# Fitting an antibody to a galectin-8-like protein

The target was a galectin-8-like protein from the fish group Percomorphaceae, possibly a single domain of it. Its site combined a loop rich in glycine and leucine with a charged patch of aspartates and arginine.

Target sequence: MSATTPRQTFLNPVIPFAGTILGGLLPGEMVLIQGSVPSDADRFQVDFTCGSSVKPRADVAFHFNPRFRRSACVVCNSLQSERWGREEVLHAKPFAAGETFELIVLVLKDAFKVAVNGAHVLEYKHRVDLDRVDTLSISGKVHVGAVGILANTVRHTHTPHPPHRVNRLAASNANAFTPAGRPTEASHHHGQEEIERMPPSVS

Starting antibody Fv: VH: QVQLKQSGPGLVQPSQSLSITCTVSGFQVYDARTHWVRQSPGKGLEWLGVISVDETTIYNTPFTSRLSINKDNSKSQVFFKMNSLQSNDTAIYYCARSLGKGSPSILYWGQGTLVTVSA VL: DILLTQSPVILSVSPGERVSFSCRASQSVSQRLHWYQQRTNGSPRLLIKYGDMLISGIPSRFSGSGSGTDFTLSINSVESEDIADYYCQQGYDTTTTFGAGTKLELK

The two are predicted to dock like this:
Amino acid sequence: MSATTPRQTFLNPVIPFAGTILGGLLPGEMVLIQGSVPSDADRFQVDFTCGSSVKPRADVAFHFNPRFRRSACVVCNSLQSERWGREEVLHAKPFAAGETFELIVLVLKDAFKVAVNGAHVLEYKHRVDLDRVDTLSISGKVHVGAVGILANTVRHTHTPHPPHRVNRLAASNANAFTPAGRPTEASHHHGQEEIERMPPSVS
Amino acid sequence: QVQLKQSGPGLVQPSQSLSITCTVSGFQVYDARTHWVRQSPGKGLEWLGVISVDETTIYNTPFTSRLSINKDNSKSQVFFKMNSLQSNDTAIYYCARSLGKGSPSILYWGQGTLVTVSA
Amino acid sequence: DILLTQSPVILSVSPGERVSFSCRASQSVSQRLHWYQQRTNGSPRLLIKYGDMLISGIPSRFSGSGSGTDFTLSINSVESEDIADYYCQQGYDTTTTFGAGTKLELK
Repeated sequence: MSATTPRQTFLNPVIPFAGTILGGLLPGEMVLIQGSVPSDADRFQVDFTCGSSVKPRADVAFHFNPRFRRSACVVCNSLQSERWGREEVLHAKPFAAGETFELIVLVLKDAFKVAVNGAHVLEYKHRVDLDRVDTLSISGKVHVGAVGILANTVRHTHTPHPPHRVNRLAASNANAFTPAGRPTEASHHHGQEEIERMPPSVS
Repeated sequence: QVQLKQSGPGLVQPSQSLSITCTVSGFQVYDARTHWVRQSPGKGLEWLGVISVDETTIYNTPFTSRLSINKDNSKSQVFFKMNSLQSNDTAIYYCARSLGKGSPSILYWGQGTLVTVSA
Repeated sequence: DILLTQSPVILSVSPGERVSFSCRASQSVSQRLHWYQQRTNGSPRLLIKYGDMLISGIPSRFSGSGSGTDFTLSINSVESEDIADYYCQQGYDTTTTFGAGTKLELK
């Protein structure tokens, strides 16, 4: 059993979810998301954003958007000054509707590297400066059991093979995220609804 | 392309107040934060405080009682005010901007404003 | 406050030589250390962020290394335009601090 202690953890967050990544993200850190895709899912997204502003809509450094209708794919893009950039599309099915998953986003100096269930999926070169990223949001048709932020554990390890599971932490480490079930002082997420309706591939 | 322009140099009498206006021009990301840093021969570069886009401020502890940072987003201006100046407050005062909150690397700097507090 | 100790105070080198600047933090700052150049009568200029990430537009002769408490800025072949003061800054704490600087001069 691999035992990497997250520096920040959220258990059973309610979707849509938004929360502050304390201290932002450094190269070598990982974001671990454990969850499941409902059998009727059409899409979900994991967004790494620059704050949580609604007006103007916060920049999205990395939009990671699995889609399940018709031809399954994963769409990645960035939102800058309320404009989507060029889509990067992976024609693959790394998630299966009705199944559980372990998603790892490894933060590198020049890119995000994504693995699902221990297998490499894609790499997304930074378009937005990494030091602007301070917020994680998760929305769409997905259930999430845990989110973990893992400090730099990358050494001569094989890149797509993250820890097998996230260790449970005492509640003292779970302090930056709130359930989305009630309005919080955290930003209002009207933009989350608009993001879902305005994917980069629509243009 | 981002430029920070500061109000000009000043001579200040002891116990008086200092005010500097920093005007930002060129394209800038919304989440950028404005810092104030001063530089003196005795203490080198000294961080004074920061204001975020939501106008939340953090001041360096020695200055909390006499420093006020405010902004007007519609004019792209940041205002620095420091009260009760003494001769050891003589320094070059900079406004500067960082791109994020997590680890402020300060990318854009104003030209500096020389402030001299007479003996 | 996190104390940053820069050494040496002055570096005197000939053009074309390699030079290294040291910055030591009083506690670990992880990778959250940044390097600045300041020429005479100029404002600070960011060179390196997060220990080793070169800023766009900065010449490739500049590099950074280190993590935790010990950091190094290097110029692999000094040019006359590199004559300046060099400062480290930690962004680990909410109250950021700077080192006292190292002066680079030509012989």

Numbering runs sequentially along each chain, and binder residues are labelled heavy or light. None of these antibodies was made or tested, so every structure and binding effect is a prediction.

## The heavy-chain loops and the charged patch

The first candidate combined heavy F27S, heavy K101N and light Q31I, and the modelled complex weakened. Heavy S27 lost a faint contact with target S81, while heavy N101 added a hydrogen bond to target D134. Light I31 rested against target L26 but gave up glutamine's hydrogen bond to the target P27 backbone. That loss may have mattered, though no swap was isolated.

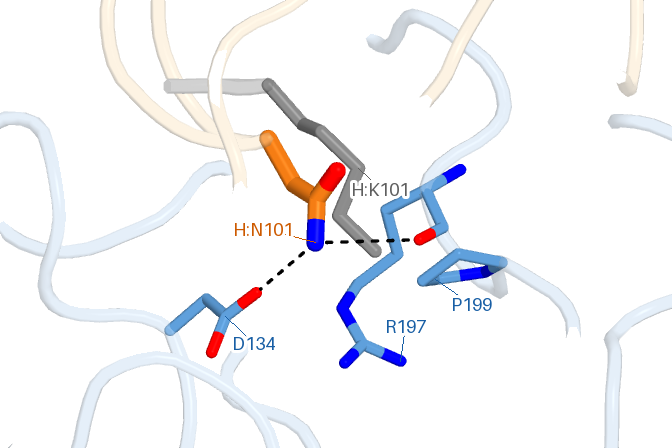
Heavy K101N near target D134, R197 and P199, with the old side chain overlaid in gray, the new one in orange and the target in blue. Only one of the repeated predictions is pictured each time, with dashes for its possible hydrogen bonds; the text counts only contacts that most of the models share.

Heavy Y30T gave reason to expect weaker binding. Tyrosine had leaned on target P56, and threonine touched both S53 and P56 in a shifted pose. Nearby binder residues gained contacts too, so the contacts did not explain the decline.

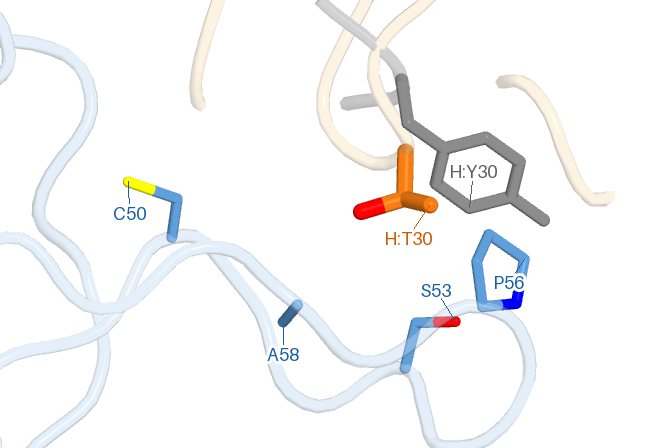
Heavy Y30T beside target C50, S53, P56 and A58.

What heavy D31T did to predicted binding was weaken it sharply. Aspartate had formed a salt bridge with target R132, which neutral threonine cannot do. The new complex could not be modelled with confidence, leaving the cause uncertain.

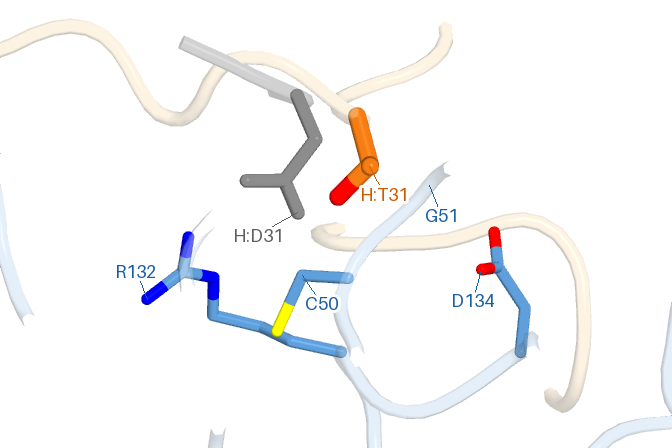
Heavy D31T with target C50, G51, R132 and D134.

Heavy G102F likely made a better binder than the starting design. Glycine, in CDR-H3, had only grazed target G23, G24 and D131. Phenylalanine settled against target T20, L22, G23 and D134, its ring plausibly covering surface that glycine left bare. This candidate became the running best.

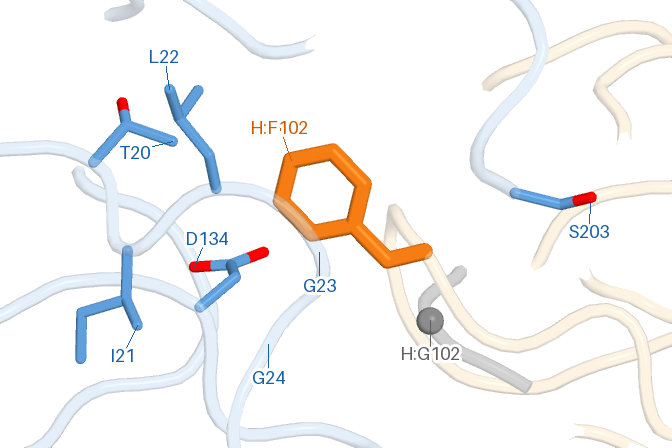
Heavy G102F beside target T20 through G24 and D134.

The heavy S52T variant was predicted to bind about as tightly as the running best. Neither side chain made lasting contact from this CDR-H2 position, although heavy F102 traded target T20 for G24. The swap was not kept.

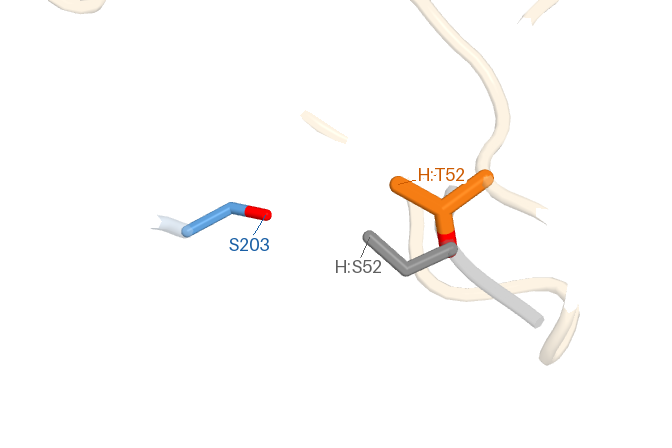
Heavy S52T with target S203.

Heavy S105W was computed to be strongly unfavorable. Serine had hydrogen-bonded to target D131, whereas tryptophan merely pressed against it, and heavy L99 lost contact with target R132. A bulky ring seemed a poor substitute for a small hydroxyl beside this aspartate.

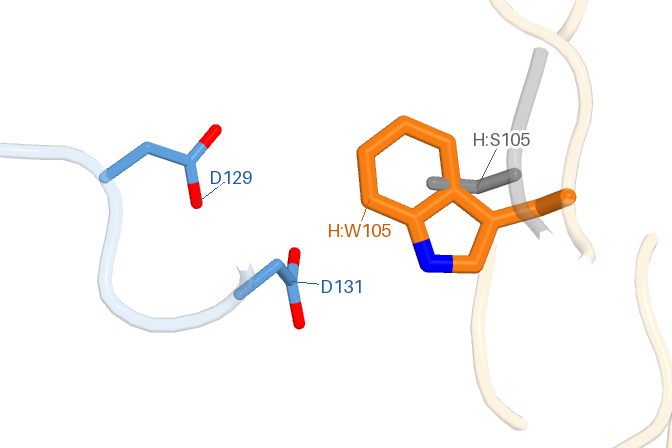
Heavy S105W near target D129 and D131.

## CDR-L3 and the rim

With heavy L99V, light Y92D and light T94Y, the predicted complex weakened. Heavy V99 still met target R132, as leucine had, while both light positions lost glancing contacts with the target's C-terminal tail. These small changes singled out no culprit.

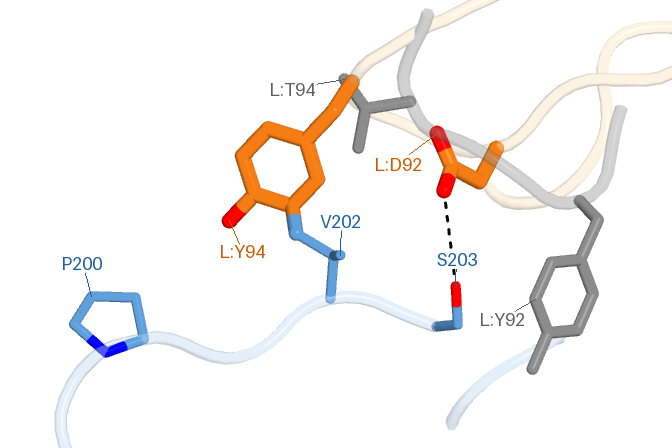
Light Y92D and T94Y with target P200, V202 and S203.

Heavy R33N, heavy D54E and light T94Y together were expected to make binding much weaker. Neither heavy position held the target before or after, and light Y94 lost threonine's faint touch on target P200 through V202. The antibody adopted a different pose, for reasons the local contacts did not reveal.

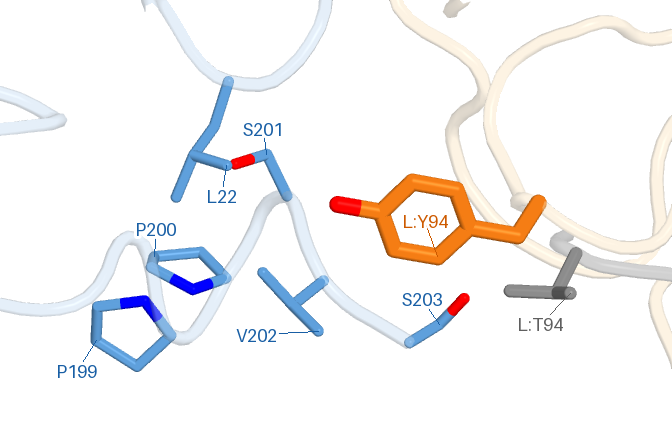
Light T94Y with target L22 and P199 through S203.

Light Y92F was likely on par with the running best and was set aside. Tyrosine had skimmed target S201 through S203, and phenylalanine made no persistent contact, suggesting that the hydroxyl contributed little.

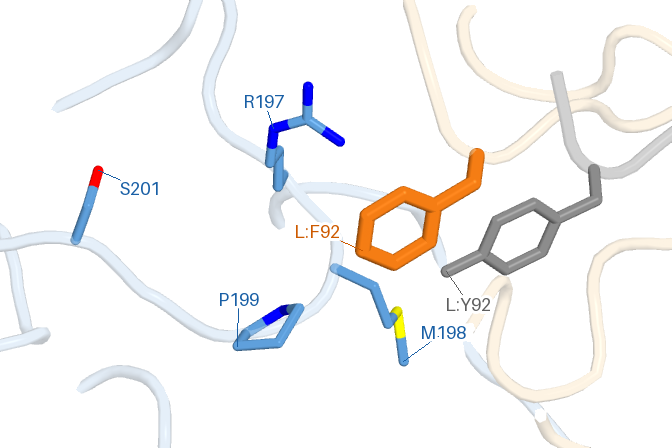
Light Y92F with target R197, M198, P199 and S201.

## CDR-H3 and its neighbours

Modelled binding for heavy S103T was about as tight as before. Serine had hydrogen-bonded to target D131 and nestled against it. Threonine, another small hydroxyl residue, stayed against D131 and bonded to its backbone, apparently an even trade. Serine remained.

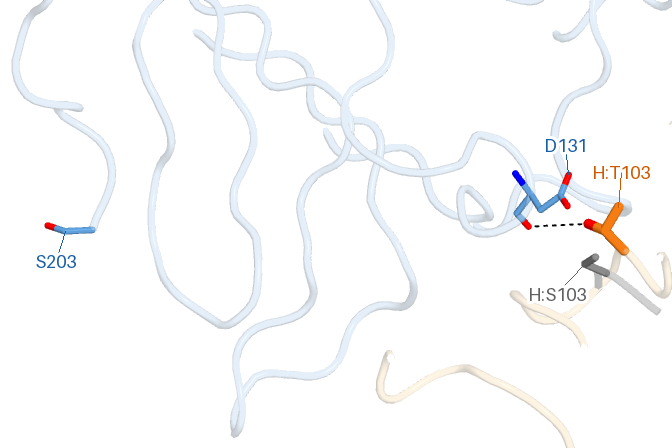
Heavy S103T with target D131 and S203.

Heavy R33N, K101R and P104T were jointly predicted to be favorable. Heavy N33 stayed clear of the target, and heavy T104 brushed target E193 where proline had made no stable contact. Heavy R101 kept lysine's packing against target D134 and added a salt bridge, a plausible but unisolated source of the gain.

As the pose moved, heavy L99 reached target D129 and heavy F102 reached target G24. Heavy V29 and Y30 lost their packing, and heavy D31 lost its salt bridge to target R132, so that bridge was not indispensable. All three swaps joined heavy G102F in the running best.

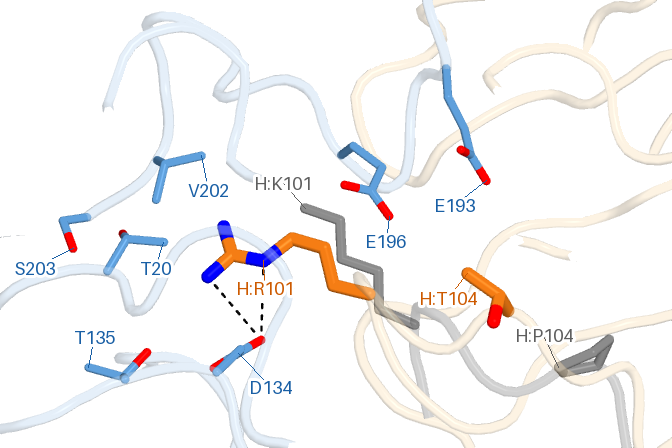
Heavy K101R and P104T with target T20, D134, T135, E193 and E196.

Owing to heavy S52Y, heavy D54F and light R32Y, the computed complex weakened. From previously unengaged positions, heavy Y52 scarcely reached target R197 and heavy F54 found no partner. Light Y32 still lay against target L26 but lost arginine's hydrogen bond to the target G23 backbone, and light Q31 lost its bond to target P27. The new rings may have offered too little in return.

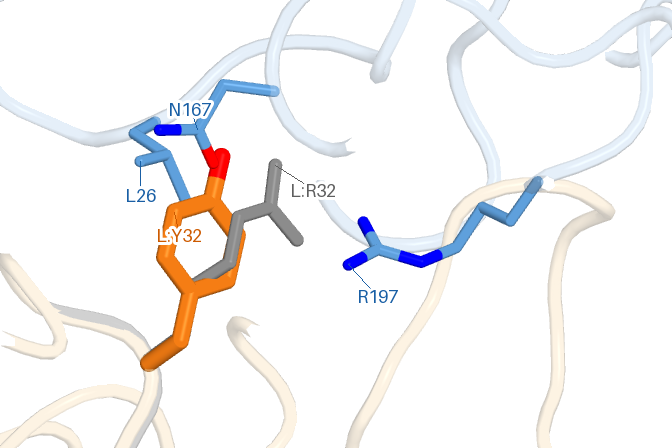
Light R32Y with target L26, N167 and R197.

There was reason to expect weaker binding from heavy S105N. Asparagine preserved serine's hydrogen bond to target D131, but neighbouring heavy S103 went from bonding with that aspartate to simply touching it. Together with the tryptophan result, this suggested that larger side chains here disturbed the loop's fit.

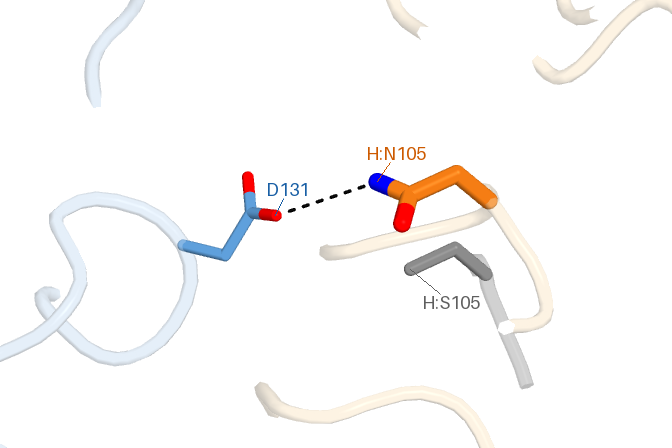
Heavy S105N beside target D131.

## The surrounding heavy and light loops

The predicted effect of heavy D31P, light G91Y and light D93Y was to weaken binding. Proline removed the like-charge pairing that heavy D31 now had with target D134, and light Y93 lost aspartate's marginal contact with target H189. None of the new residues engaged the target steadily, and light K49 stopped packing against target D131. Altered loop shape was one possible cause, since adding proline and replacing glycine both restrict a backbone.

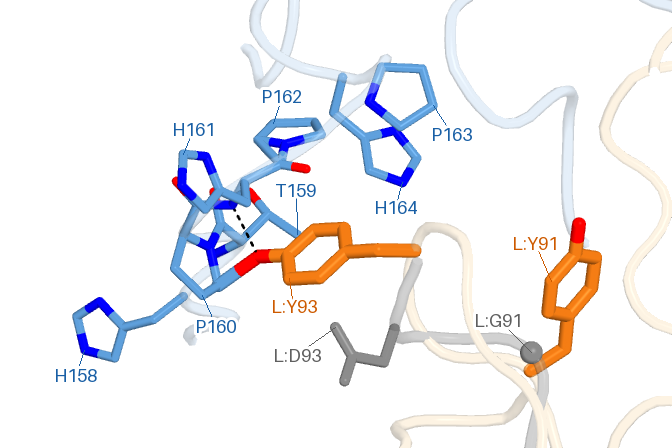
Light D93Y and G91Y with target H158 through H164.

Heavy V50H, D54S and S103N likely made a poorer binder. Heavy position 50 remained out of contact, heavy S54 just reached target E196, and heavy N103 kept a hydrogen bond to target D131 while adding packing. Heavy D31 regained its bridge to target R132, but heavy S105 and light Q31 lost their hydrogen bonds to target D131 and P27 respectively, perhaps outweighing that gain.

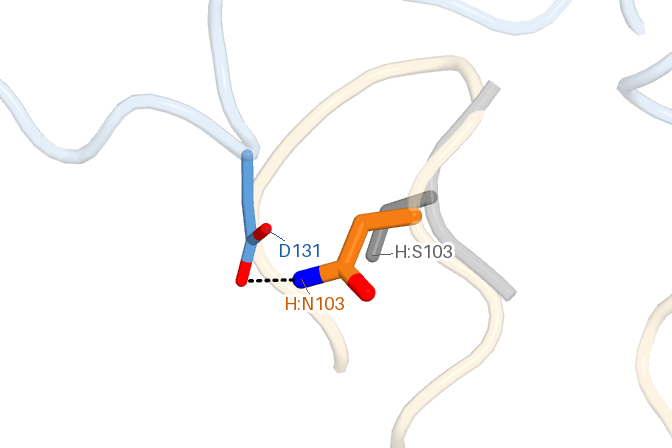
Heavy S103N beside target D131.

The candidate carrying light D52G, Y92F and T94I was predicted to bind about as tightly as the running best, and was not adopted. Light G52 gave up a salt bridge to target K109, light F92 stayed unengaged, and light I94 lost a slight touch on target G191 and Q192. Either the bridge was worth little or the other swaps compensated.

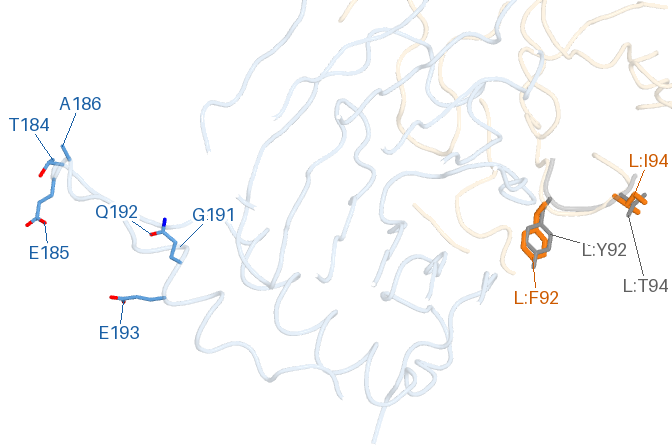
Light Y92F and T94I with target T184 through A186 and G191 through E193.

Heavy L99W, light Y50F and light G91S were computed to be highly unfavorable. Heavy W99 kept leucine's contact with target R132 but lost D129, and light position 91 still had no steady partner. Light F50 remained against target L26 and D131 but lacked the hydroxyl that had bonded to D131. The pose was different, and either the added bulk or the missing bond could have contributed.

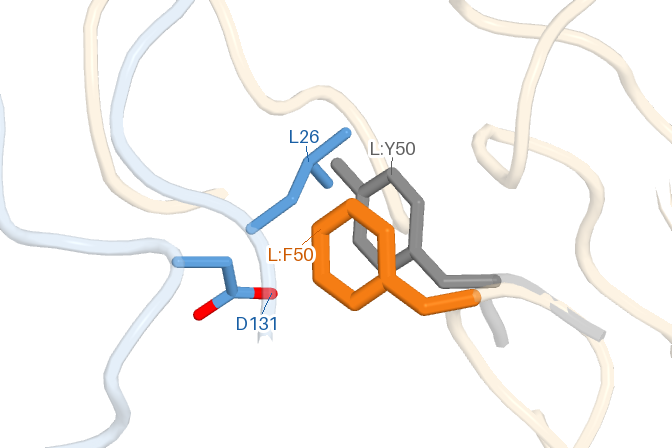
Light Y50F beside target L26 and D131.

## The whole interface

The best design carried heavy R33N, K101R, G102F and P104T. Its interface was confidently modelled, and it was predicted to bind far better than the start.

Final sequence: VH: QVQLKQSGPGLVQPSQSLSITCTVSGFQVYDANTHWVRQSPGKGLEWLGVISVDETTIYNTPFTSRLSINKDNSKSQVFFKMNSLQSNDTAIYYCARSLGRFSTSILYWGQGTLVTVSA VL: DILLTQSPVILSVSPGERVSFSCRASQSVSQRLHWYQQRTNGSPRLLIKYGDMLISGIPSRFSGSGSGTDFTLSINSVESEDIADYYCQQGYDTTTTFGAGTKLELK

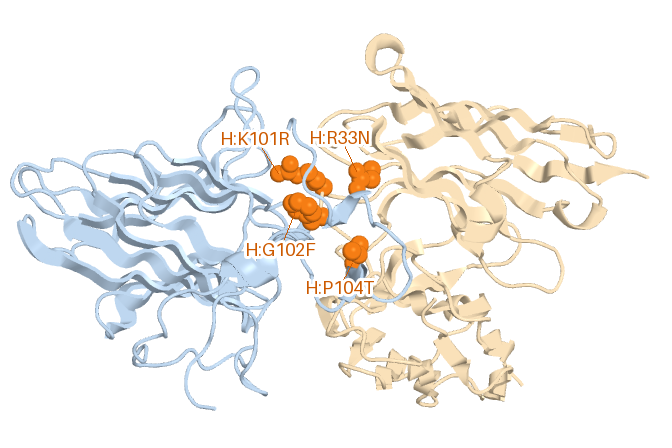
The final complex, with the target in pale blue, the binder in pale orange and the changed side chains as orange spheres.

The predictions favored phenylalanine at heavy 102, lying against target T20 and L22 through G24, the only gain traced to a single swap. They also favored arginine at heavy 101 facing target D134, though only as part of a group, and retained leucine at heavy 99 against target D129 and R132.

Around target D131, the predictions favored hydrogen-bond donors: serine or threonine at heavy 103, serine at heavy 105 and tyrosine at light 50, with light K49 supplying positive charge. Light Q31 and R32 offered polar side chains to the target's loop backbone, although none of these light positions was varied alone.

The changes to avoid, on these predictions, were enlarging heavy 105 and putting threonine at heavy 30 or 31. Combinations that sacrificed hydrogen bonds to target G23, P27 or D131 also fared poorly, while conservative swaps at loosely engaged CDR-H2 and CDR-L3 positions brought no expected gain.